The target is an HPt domain-containing protein from Methylobacterium, and the sequence used here may be just one domain of it. The site is a stretch of helical surface with a mix of nonpolar, polar and charged side chains.

Target sequence: MSGENEALDGAETVICDPETLADLADVFGRERLGHLLGGLDAEIVLRLETATADTAGLGADAHALVSVSGTLGFSDLSRACMALERACLENGDVAGPLQAAQAEATRARPVIAKLRAGSA

The starting design is a 70-residue minibinder: VDRSGYESNALIVAQMADELAAIYRKKKRAGQDIRAVTRHMRRMLRPNQGMRPDPAILDVIRIVQEALND

All the structures and binding effects below are computed by a model, and none is measured. Each mutant is built on and compared with the current lead, which at first is the starting design. Residues belong to the binder unless marked as the target's.

Should M44E be made, recognition of the target is predicted to deteriorate sharply. M44 sits in helix 2 and rests against target T71. With glutamate there, the model cannot place the binder reliably, so there are no new contacts to read. The likely problem is that a charged group must shed water to occupy a spot that suits nonpolar methionine.

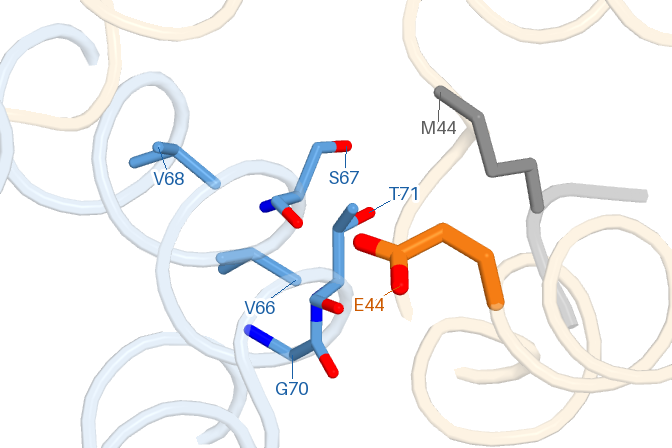
M44E laid onto the earlier design's pose near target S67, G70 and T71, with the old side chain gray, the new one orange and target residues blue. Each close-up shows one of several predicted models, with close polar atoms joined by dashes; the text follows the consensus of the predictions, so the two can differ.

For R39P with R43K, the predicted outcome is a large loss of affinity. Both helix 2 arginines form salt bridges with target D23, and R43 also touches and hydrogen-bonds to target T20. The mutant has no dependable bound structure. Proline tends to disrupt a helix, and lysine keeps the charge without arginine's spread of hydrogen-bond donors, so either could be responsible.

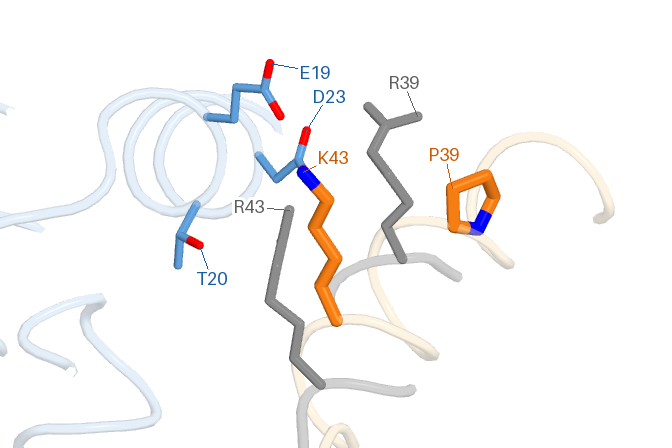
R39P and R43K beside target E19, T20 and D23.

I23V vs. the current lead in predicted binding: a large advantage to the lead. From helix 1, I23 reaches target V27 and F28, whereas the shorter valine reaches only V27. Elsewhere, R3 gains a salt bridge to target D61 and M51 leaves target E85. Reduced nonpolar contact may contribute, though it hardly explains a drop this big.

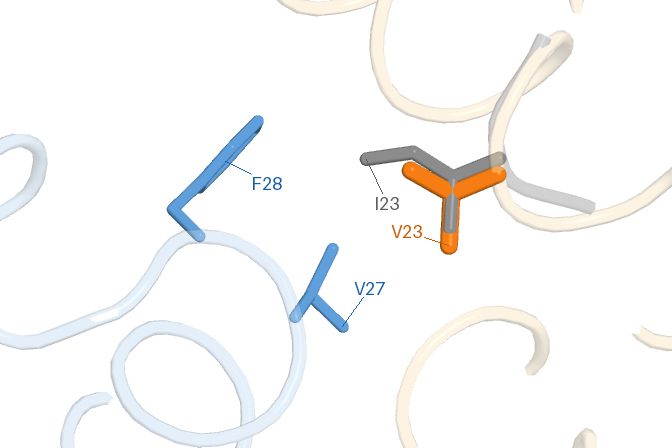
I23V with target V27 and F28.

The P47I mutant is a keeper, predicted to bind the target better, and becomes the current lead. P47, late in helix 2, only grazes target S67, while isoleucine settles onto target G70. Glycine leaves room on a helix surface that a nonpolar side chain can fill, and removing proline may also steady the binder's helix. Nearby, M51 trades target E85 for S67, and R52 meets target H63 and forms a salt bridge with target E85.

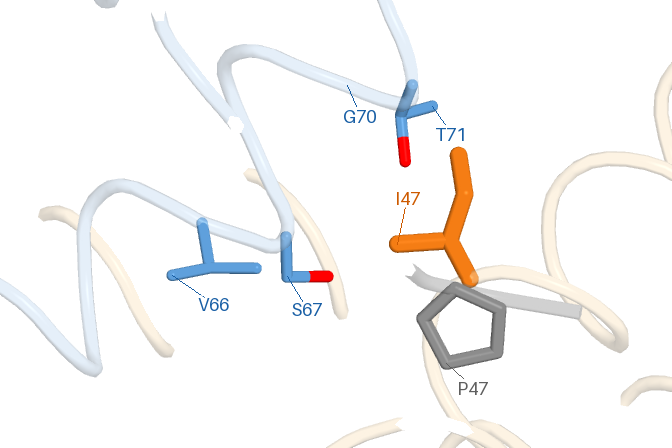
P47I next to target V66, S67, G70 and T71.

Should N9A be made, recognition is expected to improve. In helix 1, N9 hydrogen-bonds to target E43 and lies against target E43, A64 and V68. Alanine gives up the hydrogen bond but keeps those neighbours, and farther along the helix I23 loses touch with target F28. Alanine's strong helical preference, and having no amide to bury, plausibly outweigh the lost bond. N9A is carried forward.

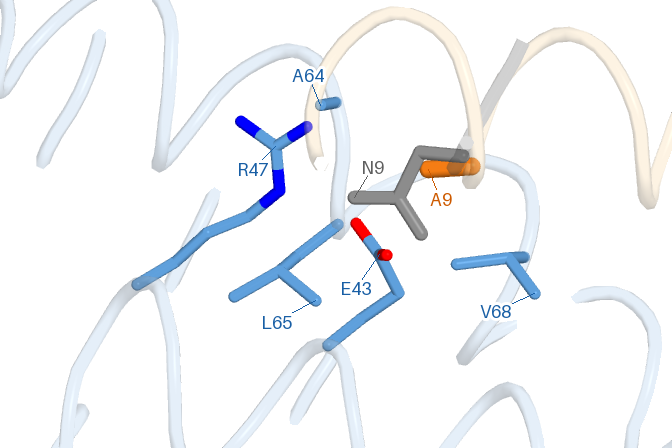
N9A among target E43, A64 and V68.

For I23S, the prediction is essentially no change in affinity, so isoleucine stays. In this lead I23 contacts only target V27, which serine just brushes. Meanwhile L20 picks up target V27 and Q15 hydrogen-bonds to target R32. Why is serine tolerated when valine was not? Perhaps these new contacts compensate, or the position matters less once its contact with target F28 is gone. The two substitutions sit in different backgrounds, so they cannot be ranked directly.

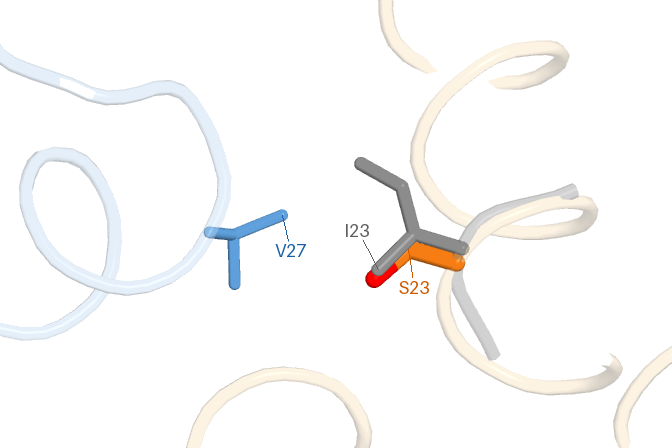
I23S facing target V27.

R3K vs. the current lead in modelled binding: a tie. R3, in the N-terminal loop, skims target L46 and R47, and lysine makes no lasting contact, although L20 again picks up target V27. There seems to be little at stake in this charge-preserving swap, and R3 stays.

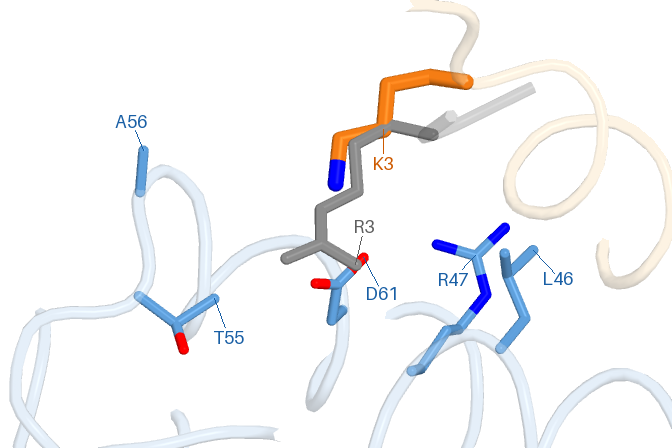
R3K near target L46, R47 and D61.

The R39F plus M51E mutant is one to drop, with far weaker predicted binding. R39 had a salt bridge with target D23, loop residue M51 lay across target H63, V66 and S67, and neither replacement holds a steady contact. Helix 2 also changes partners: A36 leaves target D23, H40 hydrogen-bonds to that aspartate, and R43 abandons target T20 for the backbone of target G70 and T71. A charge pair and a nonpolar contact disappear together, so the blame cannot be divided.

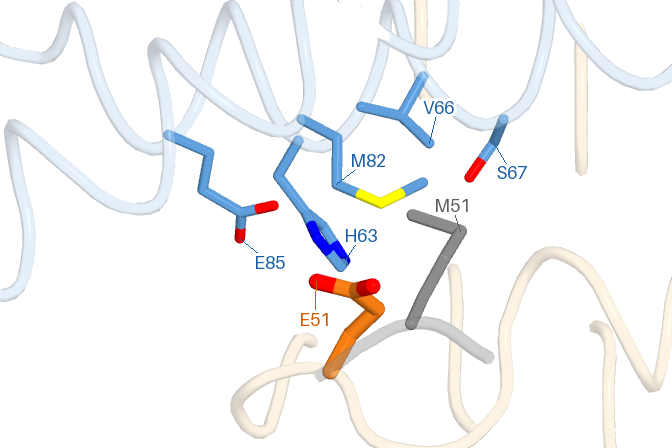
M51E with target H63, V66, S67, M82 and E85.

Should I47V be made, predicted recognition continues more or less unaltered. Valine still covers target G70 and adds target S67, while R43 gains contacts with target D17, G70 and T71. Either branched nonpolar side chain appears to serve here, and the lead keeps isoleucine.

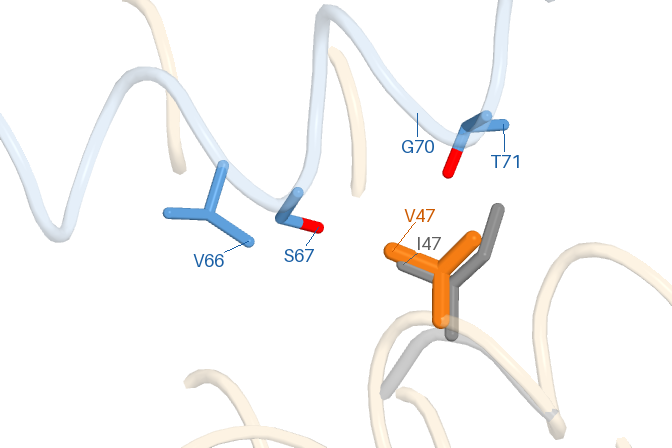
I47V against target S67, G70 and T71.

For V37I, the computed outcome is no real change in affinity. Both side chains rest on target V27 from helix 2. The extra carbon finds no new partner, and V37 is retained.

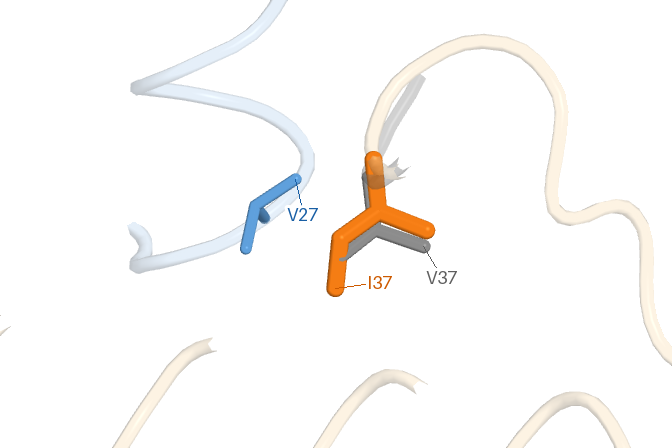
V37I beside target V27.

V1W vs. the current lead in predicted binding: about even. The N-terminal valine has no stable partner, while tryptophan reaches target L46. A contact made from a presumably mobile chain end may cost as much in freedom as it earns in burial. The substitution is not adopted.

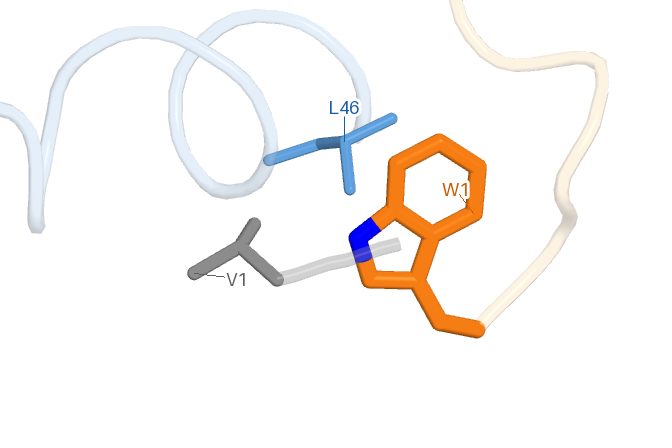
V1W and target L46, with the old binder laid onto the new pose.

The A9K plus L20I mutant brings no appreciable gain or loss in predicted binding, and the lead stands. Lysine keeps alanine's contact with target E43 but loses target A64 and V68. Farther along helix 1, isoleucine touches target V27 and F28, where leucine touched only F28. The effects may cancel or both be small. Either way, position 9 can take a long, flexible side chain in this pairing.

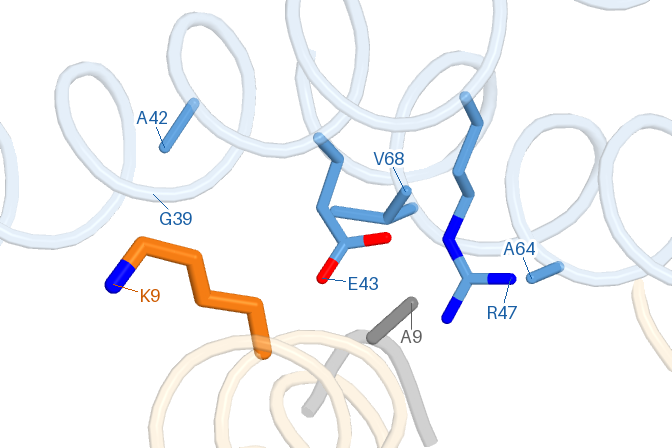
A9K among target E43, R47, A64 and V68.

Should A9L and R39L be made together, recognition is expected to deteriorate badly. L9 keeps alanine's neighbours and adds target L65, and the backbone of R52 gains a hydrogen bond to target H63. L39, however, scarcely reaches target D23 and cannot replace the salt bridge. That makes it the likelier culprit, although crowding at position 9 cannot be excluded.

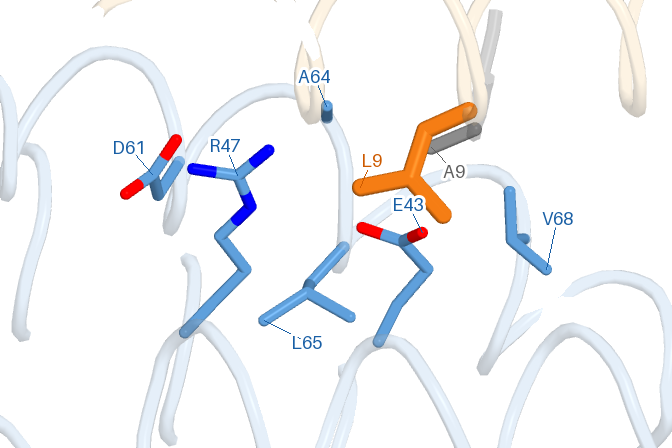
A9L with target E43, A64, L65 and V68.

For E7S with A36R, the predicted outcome is a gain of affinity, and both join the current lead. A36 in helix 2 already touches target D23 and D26, and arginine keeps those contacts while adding a salt bridge to the former. Loop residue E7 had no steady partner, whereas serine lightly touches target R47 and A64, and neighbouring S8 now hydrogen-bonds to target E43 and R47. A positive charge suits the acidic patch, but the gain could come from either substitution or both.

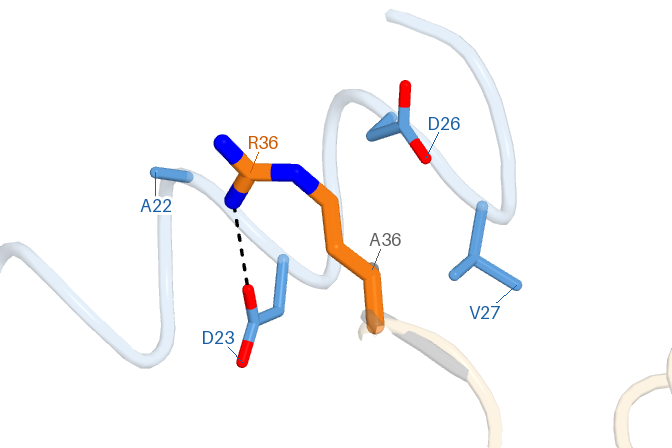
A36R facing target A22, D23, D26 and V27.

M44H vs. the current lead in computed binding: the lead wins by a wide margin. Histidine contacts target G70 in place of T71. R43 also loses its packing against target T20 and its salt bridge with target D23, and M51 comes off target V66. A rigid, polar ring probably cannot fit as flexible methionine does, and the disturbance seems to spread to its neighbours.

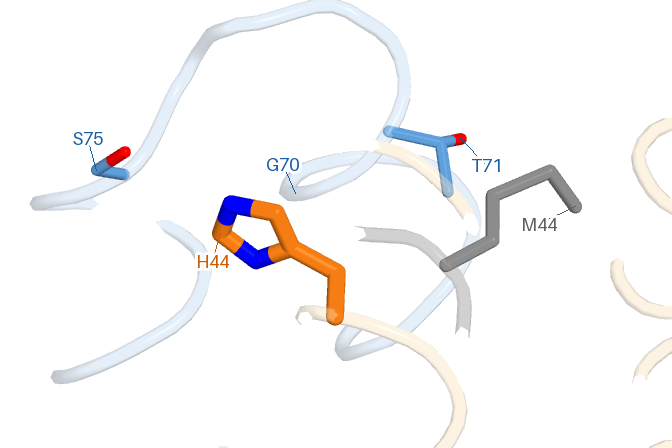
M44H near target G70, T71 and S75, with the old binder laid onto the new pose.

The L20R mutant gets dropped, as it is predicted to bind far worse. L20 leans on target F28, and with arginine the model finds no trustworthy arrangement of the complex. Since isoleucine was tolerated here alongside A9K, the likely trouble is a long, charged side chain at a nonpolar patch.

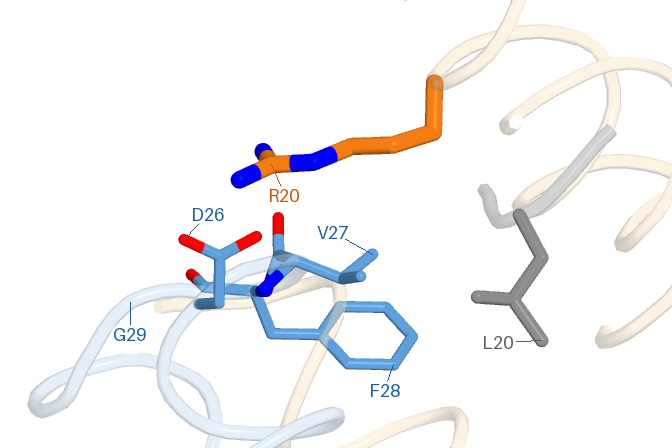
L20R laid onto the earlier design's pose, beside target D26, V27 and F28.

Should I12R and R36M be made, modelled recognition stays much as it is. In helix 1, I12 touches target G39 and V68, while arginine keeps the glycine, loses the valine and forms a salt bridge with target E43. M36 still lies against target D23 and D26 but has no salt bridge, and I23 regains target F28. The charge pair gained may offset the one lost. Neither substitution is kept.

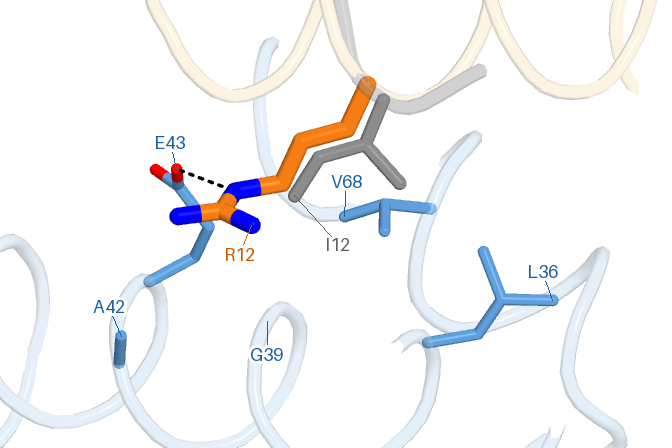
I12R with target G39, E43 and V68.

For R52E, the predicted outcome is about the same affinity. Loop residue R52 only brushes target H63, E85 and L89 in this lead, and glutamate rests on target L89. Tolerance of a charge reversal suggests that the salt bridge seen earlier with target E85 is dispensable here. R52 stays.

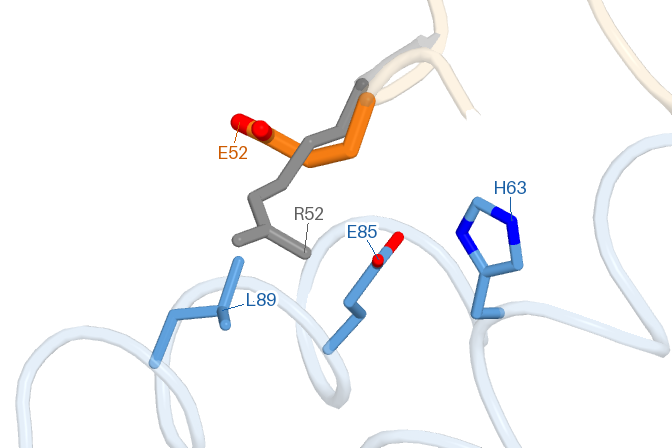
R52E near target H63, E85 and L89.

The best design overall carries E7S, N9A, A36R and P47I, and is predicted to bind far better than the start: VDRSGYSSAALIVAQMADELAAIYRKKKRAGQDIRRVTRHMRRMLRINQGMRPDPAILDVIRIVQEALND

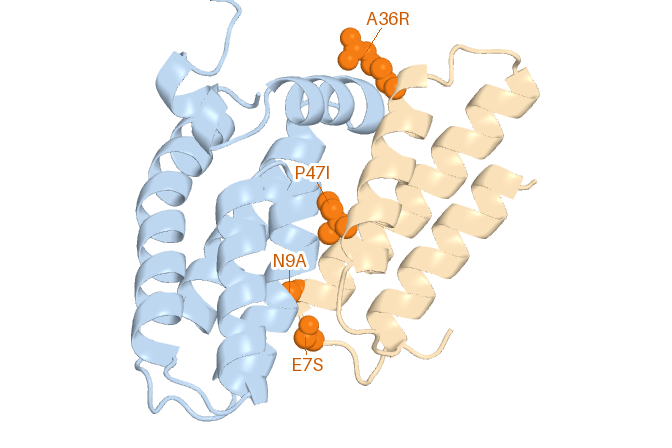
The whole final complex, with the target pale blue, the binder pale orange and the side chains changed by E7S, N9A, A36R and P47I as orange spheres.

For this target, the predictions favor two helices presenting a nonpolar centre with polar partners around it. On helix 1, I12, V13, M16, L20 and I23 cover the surface around target V27, F28, L36 and V68, flanked by hydrogen bonds from S8 to target E43 and R47 and a salt bridge from E19 to target R32. On helix 2, V37 meets target V27, H40 and M44 meet target T71, and I47 covers target G70, with loop residue M51 lying across target H63, V66 and S67. Several of these, including V13, M16 and H40, are never varied, so their importance rests on the modelled structure alone.

The clearest preferences are alanine over asparagine at 9, an aliphatic side chain at 20, methionine at 44, and isoleucine or valine over proline at 47. Opposite the acidic patch around target D23, the predictions favor arginines at 36, 39 and 43, though all that evidence comes from paired substitutions. Every mutant lacking R39 fares far worse, while R36 looks more negotiable.

They disfavor arginine at 20, charged or polar replacements at 44, and giving up R39 together with R43 or M51. Position 23 is safest left as isoleucine, given its mixed results. The substitutions tried at peripheral positions 1, 3 and 52 make little difference to predicted binding, even when they add a contact.